# Nanobody substitutions against frataxin

The target is frataxin, an intracellular iron chaperone from Bacillus subtilis.

Target sequence: MDVFSEYLAGIADPFHRERTEEVLTWIKNKYPNLHTEIKWNQPMFTDHGTFIIGFSVSKKHLAVAPEKVTIAHVEDDIVKAGYDYTEQLIRIPWNGPVDYTLLEKMIEFNILDKADCSTFWRK

Starting nanobody, numbered sequentially along the chain: QLQLVESGGGLVQAGGSMRLSCAASGFTENNIVGWHRQAPGKQRELVAKIFGEFTMYDDSVKGRFTISRDNTKNTVYLQMNSLKVEDTAVYYCAADESGPYYRIRYWGQGTQVTVSS

Here is the predicted structure of the unmutated complex.
């Protein structure tokens, strides 16, 4: 059973729903060892009990949460993609392309950097 | 179960270069692979690890050692340049397998690297 199915059904805008499903499915297929779950009403991926990457939907963008350390690490790539960001979130506009190379970098950095992490969040 | 076989160790003079290889059966690009070393009388320590396009190095080897991966051959390499006597150790390849709530590390049997002055 797909844990994301109810979450996706709750996205009212069909274009936002379709885009979100595309991104989540792509990650699930590319990184099959990651665990999928819903926490705090947000879809996320974890590895051996530690947080890797999470998503939320807003009116103007798909928000990506990869943790502060990771945003700092890939800051140049975020700027090259043309996305707005904070210390904690990256904002992918619905009307622009998804930079899958950036997603790969964030996910793979976290998988590697958090390989020995025993807590849900980085300390 | 993963099987890991190291090769390429031996004797080298300080300042020289050497390449270690780790061939694996059963692991995929979704496994973290790393090199560790154990010097006489010391604990085994991480040297370098690789996943996807990212690498991480112990500070003592940065700029001298390069880890790389050839997925077409299921092989991970450690290129060691500007070798020092303190790099002398048994070098072990390790691969990680992860699940939702577990991580298992598989080890090779090790290959000796001896750096002579």
């Amino acid at each position: 059973m797909d844990v994301f199915s109810e979450y996706l059904a709750g996205i009212a805008d069909p274009f936002h729903r379709e885009r979100t499903e595309e991104v989540l499915t792509w990650i699930k297929n590319k990184y099959p060892n990651l665990h999928t779950e819903i926490k705090w009403n947000q879809p996320m991926f974890t590895d051996h009990g530690t947080f890797i990457i999470g998503f939320s939907v807003s009116k103007k963008h798909l928000a990506v949460a990869p943790e502060k350390v990771t945003i700092a690490h890939v800051e140049d790539d975020i700027v090259k993609a043309g996305y707005d960001y904070t210390e904690q979130l990256i904002r992918i506009p619905w009307n622009g392309p998804v930079d899958y190379t950036l997603l790969e970098k964030m996910i793979e950095f976290n998988i590697l950097d958090k390989a020995d992490c025993s807590t849900f969040w980085r300390k | 179960q993963l099987q890991l076989v190291e090769s390429g160790g031996g004797l080298v003079q300080a300042g020289g270069s050497m390449r270690l290889s780790c061939a694996a059966s059963g692991f995929t690009e979704n496994n973290i692979v790393g090199w560790h070393r154990q010097a006489p009388g010391k604990q085994r320590e991480l040297v370098a690890k690789i996943f996807g396009e990212f690498t991480m190095y112990d500070d003592s080897v940065k700029g001298r050692f390069t880890i790389s991966r050839d997925n077409t051959k299921n092989t991970v390499y450690l290129q060691m340049n500007s070798l020092k006597v303190e790099d002398t150790a048994v070098y072990y390849c390790a691969a990680d397998e992860s699940g939702p709530y577990y991580r298992i590390r598989y080890w090779g049997q090790g290959t000796q690297v001896t750096v002579s002055s």

All structures and binding effects here are computed, and would need experiments to confirm them.

## G to R at position 52, Y to N at position 101, R to K at position 103

Binder G52 in CDR2 grazes target E108. In CDR3, Y101 brushes target H35 and H48, while R103 contacts target H48 and A115 and forms a salt bridge with D116. What happens when all three change?

Predicted affinity rises sharply, and this design becomes the running best. R52 forms a salt bridge with target E108, lies against Y31 and hydrogen-bonds to the K30 backbone, despite that lysine's nearby positive charge. N101 hydrogen-bonds to target H35. K103 keeps target H48 and a bond to the A115 backbone but loses D116. The reach of R52 is a plausible source of the gain, though no substitution is tested alone.

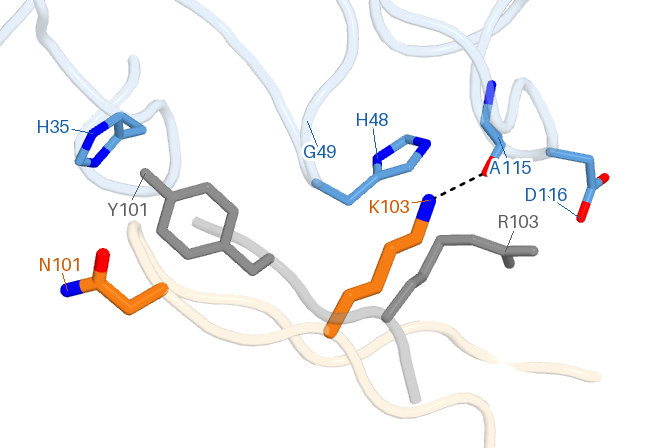
R to K at position 103 and Y to N at position 101, with old side chains gray, new ones orange, and target H35, H48, A115 and D116 blue. Each close-up shows one of several predicted models, with close polar atoms joined by dashes; the text counts only contacts that most of the models share.

## F to Y at position 51, S to T at position 98

Binder F51 in CDR2 rests on target E108, I111 and L112, and S98 in CDR3 hydrogen-bonds to target N33. What do an added hydroxyl and methyl do?

The design underperforms in silico. Y51 keeps the same neighbors, but T98 retains only the backbone bond to target N33, which binder N30 also stops touching. The looser hold on N33 may explain the decline.

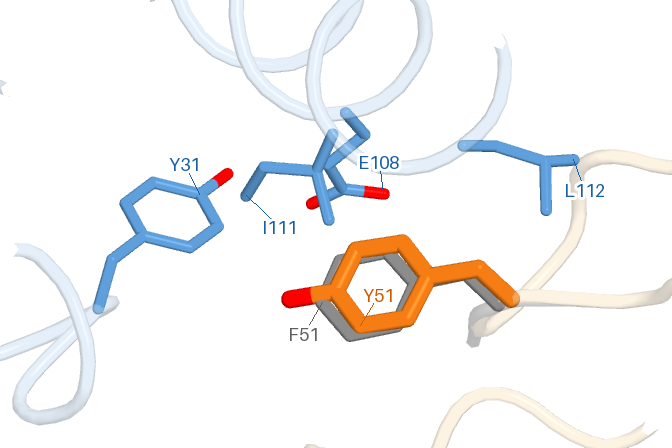
F to Y at position 51, beside target Y31, E108, I111 and L112.

## S to T at position 98, P to G at position 100

Binder S98 bonds to target N33, and P100 sits against target N33 and H35. How does CDR3 fare with threonine and glycine?

Predicted affinity falls steeply. T98 lacks the side-chain bond to target N33, and G100 makes a backbone bond to target H48. Binder K103 loses target H48 and A115, although contacts appear elsewhere, including a salt bridge from binder K49 to target D116. Glycine's flexibility may unsettle the loop.

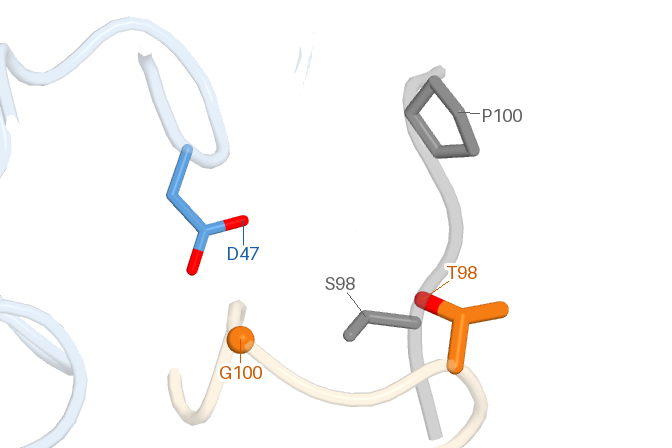
P to G at position 100 and S to T at position 98 near target D47, with the old binder overlaid on the new pose.

## T to Y at position 55, M to I at position 56

In CDR2, T55 skims target L112, while M56 spans target F109, L112 and D113. Do a ring and a branched side chain suit this surface?

Against the running best, this pair underperforms in silico. Y55 remains marginal, and both I56 and binder F54 lose target F109, while binder K49 gains a salt bridge to target D116. Isoleucine probably lacks the reach that lets methionine cover this hydrophobic patch.

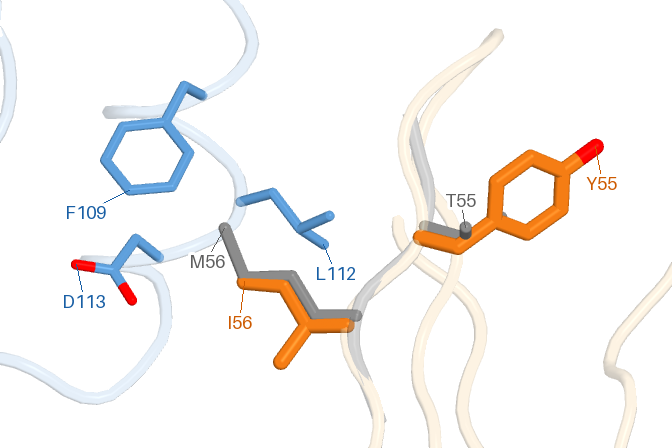
M to I at position 56 and T to Y at position 55, with target F109, L112 and D113.

## F to Y at position 54, S to Q at position 98, P to Y at position 100

Binder F54 covers target F109 and L112, S98 bonds to target N33, and P100 meets target N33 and H35. What comes of larger side chains with polar tips?

Predicted affinity holds about level, and the running best stands. Y54 adds a hydrogen bond to target H73 and contact with K105 and E108. Q98 bonds to target D47 instead, while Y100 only brushes the target. Gains in CDR2 may offset losses in CDR3.

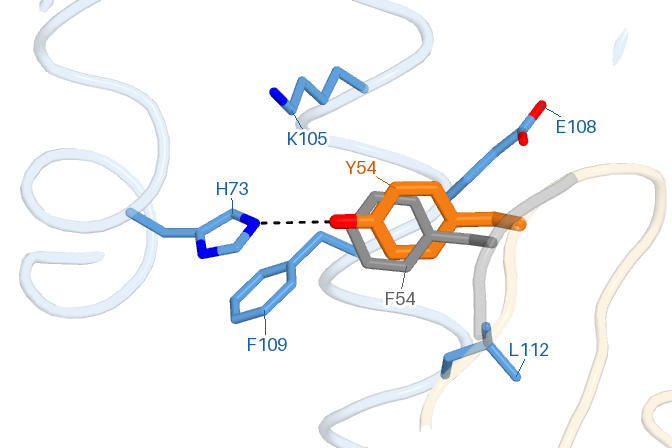
F to Y at position 54, among target H73, K105, E108, F109 and L112.

## K to V at position 49, F to I at position 54

In CDR2, K49 lies along target L112 and hydrogen-bonds to its backbone, while F54 contacts target F109 and L112. How do compact hydrophobic residues compare?

The design underperforms by a wide margin in silico. Both new residues touch target L112, but the backbone bond and the contact from position 54 to F109 disappear. Valine has no side-chain donor and isoleucine reaches less far than phenylalanine, so either could contribute.

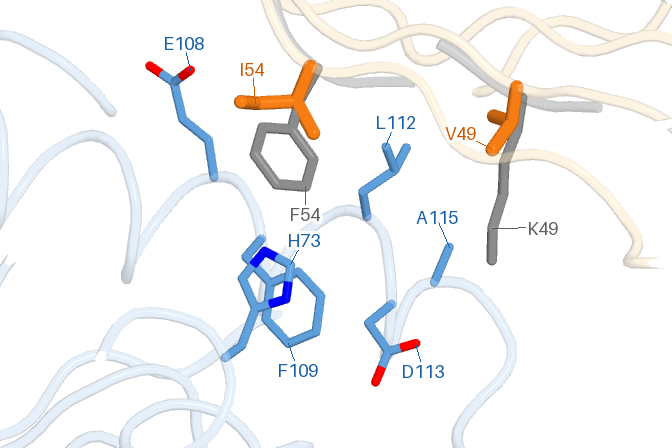
F to I at position 54 and K to V at position 49, near target F109, L112 and D113.

## S to N at position 98, R to K at position 105

In CDR3, S98 bonds to target N33 and R105 forms a salt bridge with target D116. What follows from substitutions that preserve polarity and charge?

There is a large fall in predicted affinity. The binder cannot be placed reliably, so its contacts offer no explanation and neither substitution can be singled out.

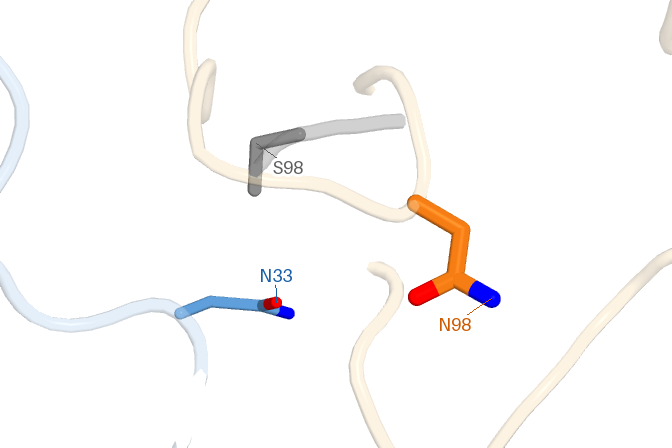
S to N at position 98 near target N33, with the old binder overlaid on the new pose.

## R to W at position 52, T to W at position 55

Binder R52 engages target K30, Y31 and E108, whereas T55 hardly reaches target L112. What does tryptophan at both positions do?

Predicted affinity falls far below that of the running best, and the modelled arrangement is too uncertain to interpret. Losing arginine's charge or adding so much bulk could be responsible.

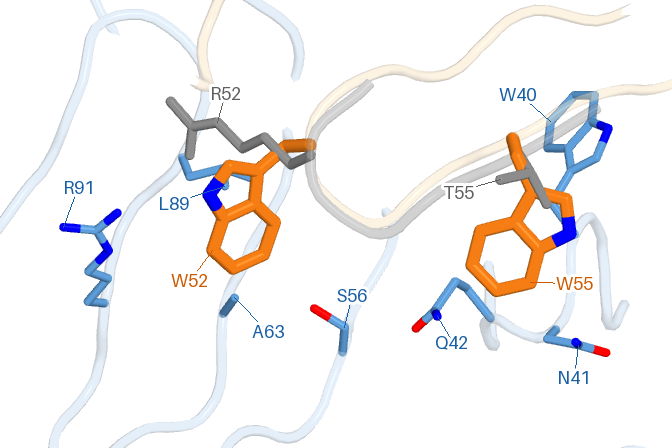
R to W at position 52 and T to W at position 55 near target W40, N41 and Q42, with the old binder overlaid on the new pose.

## M to I at position 56, S to T at position 98

Binder M56 lies across target F109, L112 and D113, and S98 bonds to target N33. How do these branched replacements behave together?

They underperform in silico. I56 again misses target F109. T98 shifts to target D47 and H48, binder K103 loses H48, and binder D96 approaches the like-charged target D116. Reduced packing and charge repulsion may both matter.

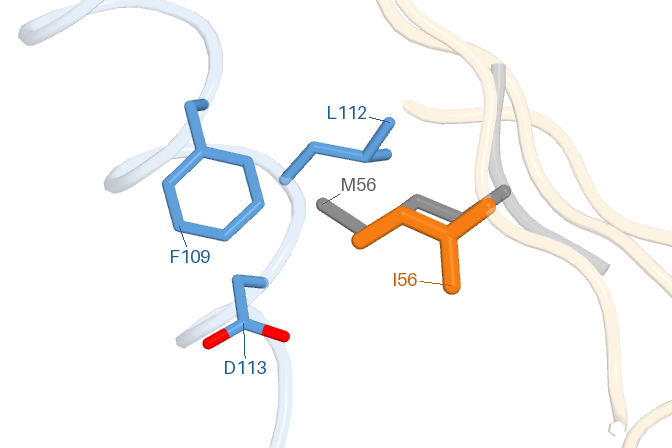
M to I at position 56, with target F109, L112 and D113.

## I to L at position 50, P to Q at position 100

Binder I50 in CDR2 has only glancing contact with target L112, while P100 rests on target N33 and H35. Do leucine and glutamine change the picture?

Predicted affinity is essentially unchanged, so neither is kept. L50 stays peripheral, Q100 touches target H35, and neither Q100 nor binder N30 lies against target N33. Proline's rigid ring appears dispensable.

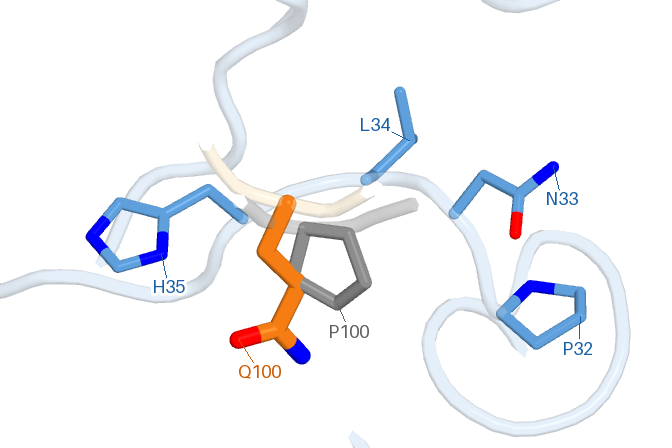
P to Q at position 100, beside target P32, N33, L34 and H35.

## I to M at position 50, P to L at position 100

Again, I50 starts at the edge of target L112 and P100 against target N33 and H35. What about methionine and leucine?

This design outperforms in silico and becomes the running best. M50 scarcely meets target L112, and L100 leans on target H35. Leucine may suit the histidine ring better than polar glutamine does, or M50 may act within the binder. The contacts do not settle it.

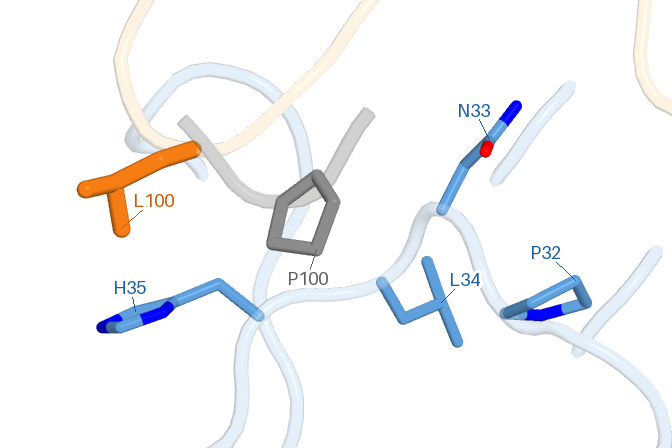
P to L at position 100, beside target P32, N33, L34 and H35.

## G to Y at position 99, R to Y at position 105

Binder G99 lightly touches target N33, D47 and H48, and R105 pairs with target D116. How does CDR3 respond to tyrosines?

Predicted affinity stays about the same, leaving the running best in place. Y99 and L100 make backbone bonds to target H48 and G49 respectively, and Y105 hydrogen-bonds to target D116. These bonds may compensate for the lost salt bridge.

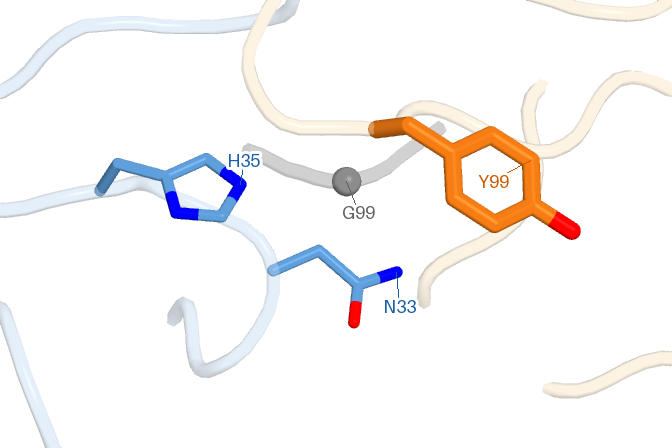
G to Y at position 99, near target N33 and H35.

## I to V at position 32, F to M at position 54

Binder I32 in CDR1 contacts target I111 and L112, and F54 covers target F109 and L112. What is the effect of trimming one and making the other flexible?

Predicted affinity rises, and both substitutions join the running best. V32 now only grazes the target, while M54 keeps target F109 and L112. Methionine may conform better to this helix, but no added contact accounts for the gain.

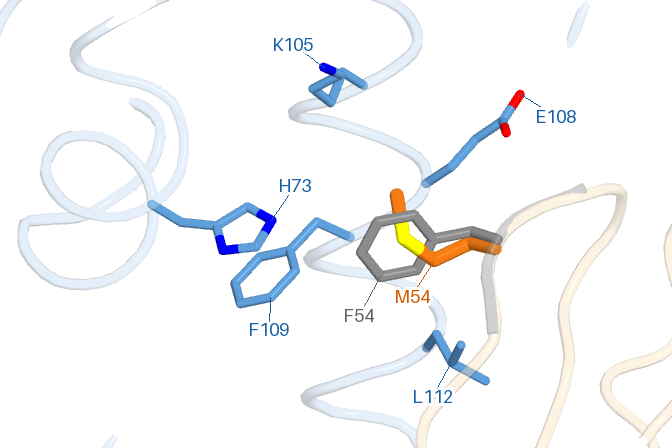
F to M at position 54, among target H73, K105, E108, F109 and L112.

## F to Y at position 51, R to W at position 105

Binder F51 now sits against target Y31, E108, I111 and L112, and R105 still pairs with target D116. How do aromatic hydrogen-bond donors fare here?

The design roughly ties in silico and is not carried forward. Y51 keeps the same partners, W105 hydrogen-bonds to target D116, and binder N30, V32 and S98 gain contacts. This suggests Y51 is tolerable, pointing toward T98 as the liability in their earlier pairing.

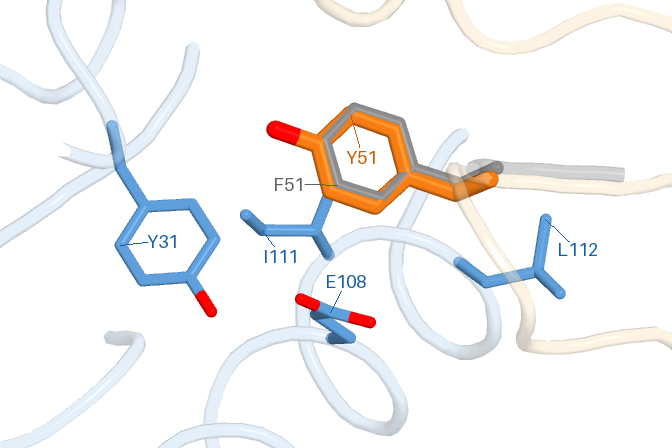
F to Y at position 51, with target Y31, E108, I111 and L112.

## N to Q at position 30, K to Y at position 103

Binder N30 in CDR1 touches target P32, while K103 lies against target H48 and bonds to the A115 backbone. What do a longer amide and an aromatic ring bring?

Predicted affinity falls. Q30 adds target N33, and Y103 contacts target H48 and A115 and bonds to D116, but the A115 backbone bond is gone. That bond, or lysine's charge, may be worth more than the additions.

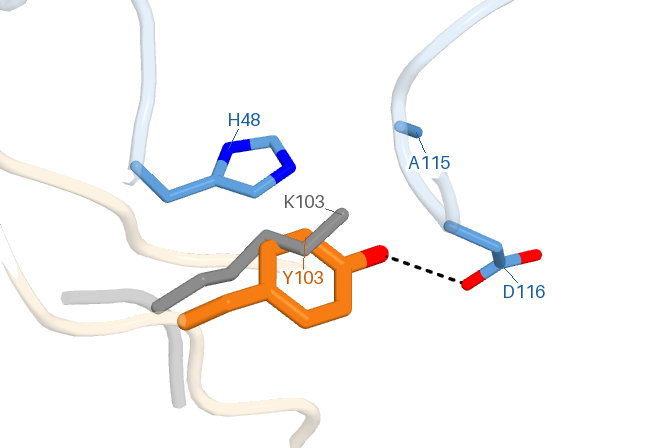
K to Y at position 103, near target H48, A115 and D116.

## K to L at position 49, K to Y at position 103, R to N at position 105

Binder K49 and K103 bond to the target backbone at L112 and A115 respectively, and R105 pairs with target D116. What if all three become neutral?

The design underperforms heavily in silico, with no dependable placement on the target. Removing positive charges near target D113 and D116 is a possible cause, but contacts cannot confirm it.

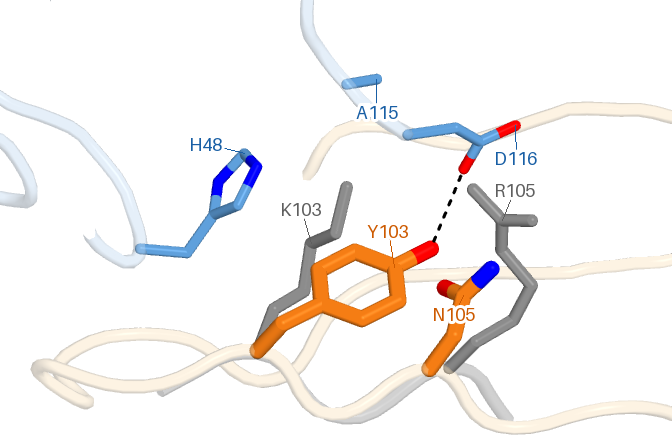
K to Y at position 103 and R to N at position 105, with target H48, A115 and D116.

## What this target wants from a binder

The best design overall: QLQLVESGGGLVQAGGSMRLSCAASGFTENNVVGWHRQAPGKQRELVAKMFREMTMYDDSVKGRFTISRDNTKNTVYLQMNSLKVEDTAVYYCAADESGLNYKIRYWGQGTQVTVSS

It carries V32, M50, R52, M54, L100, N101 and K103. Its predicted affinity is far above the start's, and its interface is modelled with confidence.

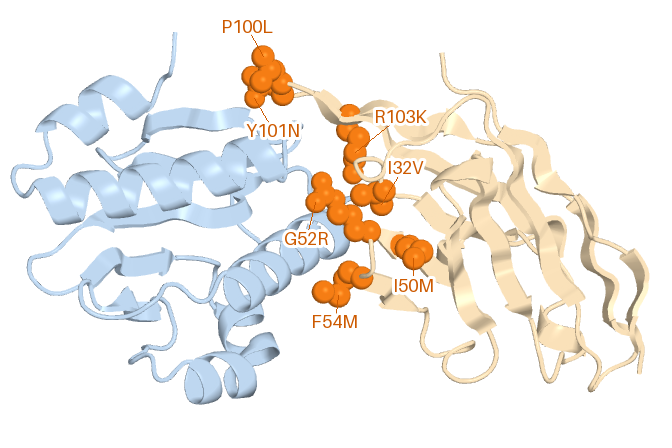
The final complex, with the target pale blue, the binder pale orange and side chains that differ from the start as orange spheres.

The predictions favor hydrophobic CDR2 side chains over the target helix bearing F109, I111 and L112: an aromatic ring at position 51 and long side chains such as methionine at 54 and 56. Basic residues flank them, with K49 bonding to the target L112 backbone, and R52 bonding to the target K30 backbone while resting on Y31 and E108.

In CDR3, they favor serine at 98, which ends up bonded to target D47, and leucine at 100 against target H35. Lysine at 103 reaches the target A115 backbone. Position 105 suits a large donor for target D116: arginine, with tyrosine or tryptophan tolerated in the combinations tried.

The predictions disfavor designs with valine or leucine at 49, isoleucine at 54 or 56, threonine at 98, glycine at 100 or tyrosine at 103, as well as the pairs W52 with W55 and N98 with K105. Every design combines substitutions, so each preference at a single position remains an inference.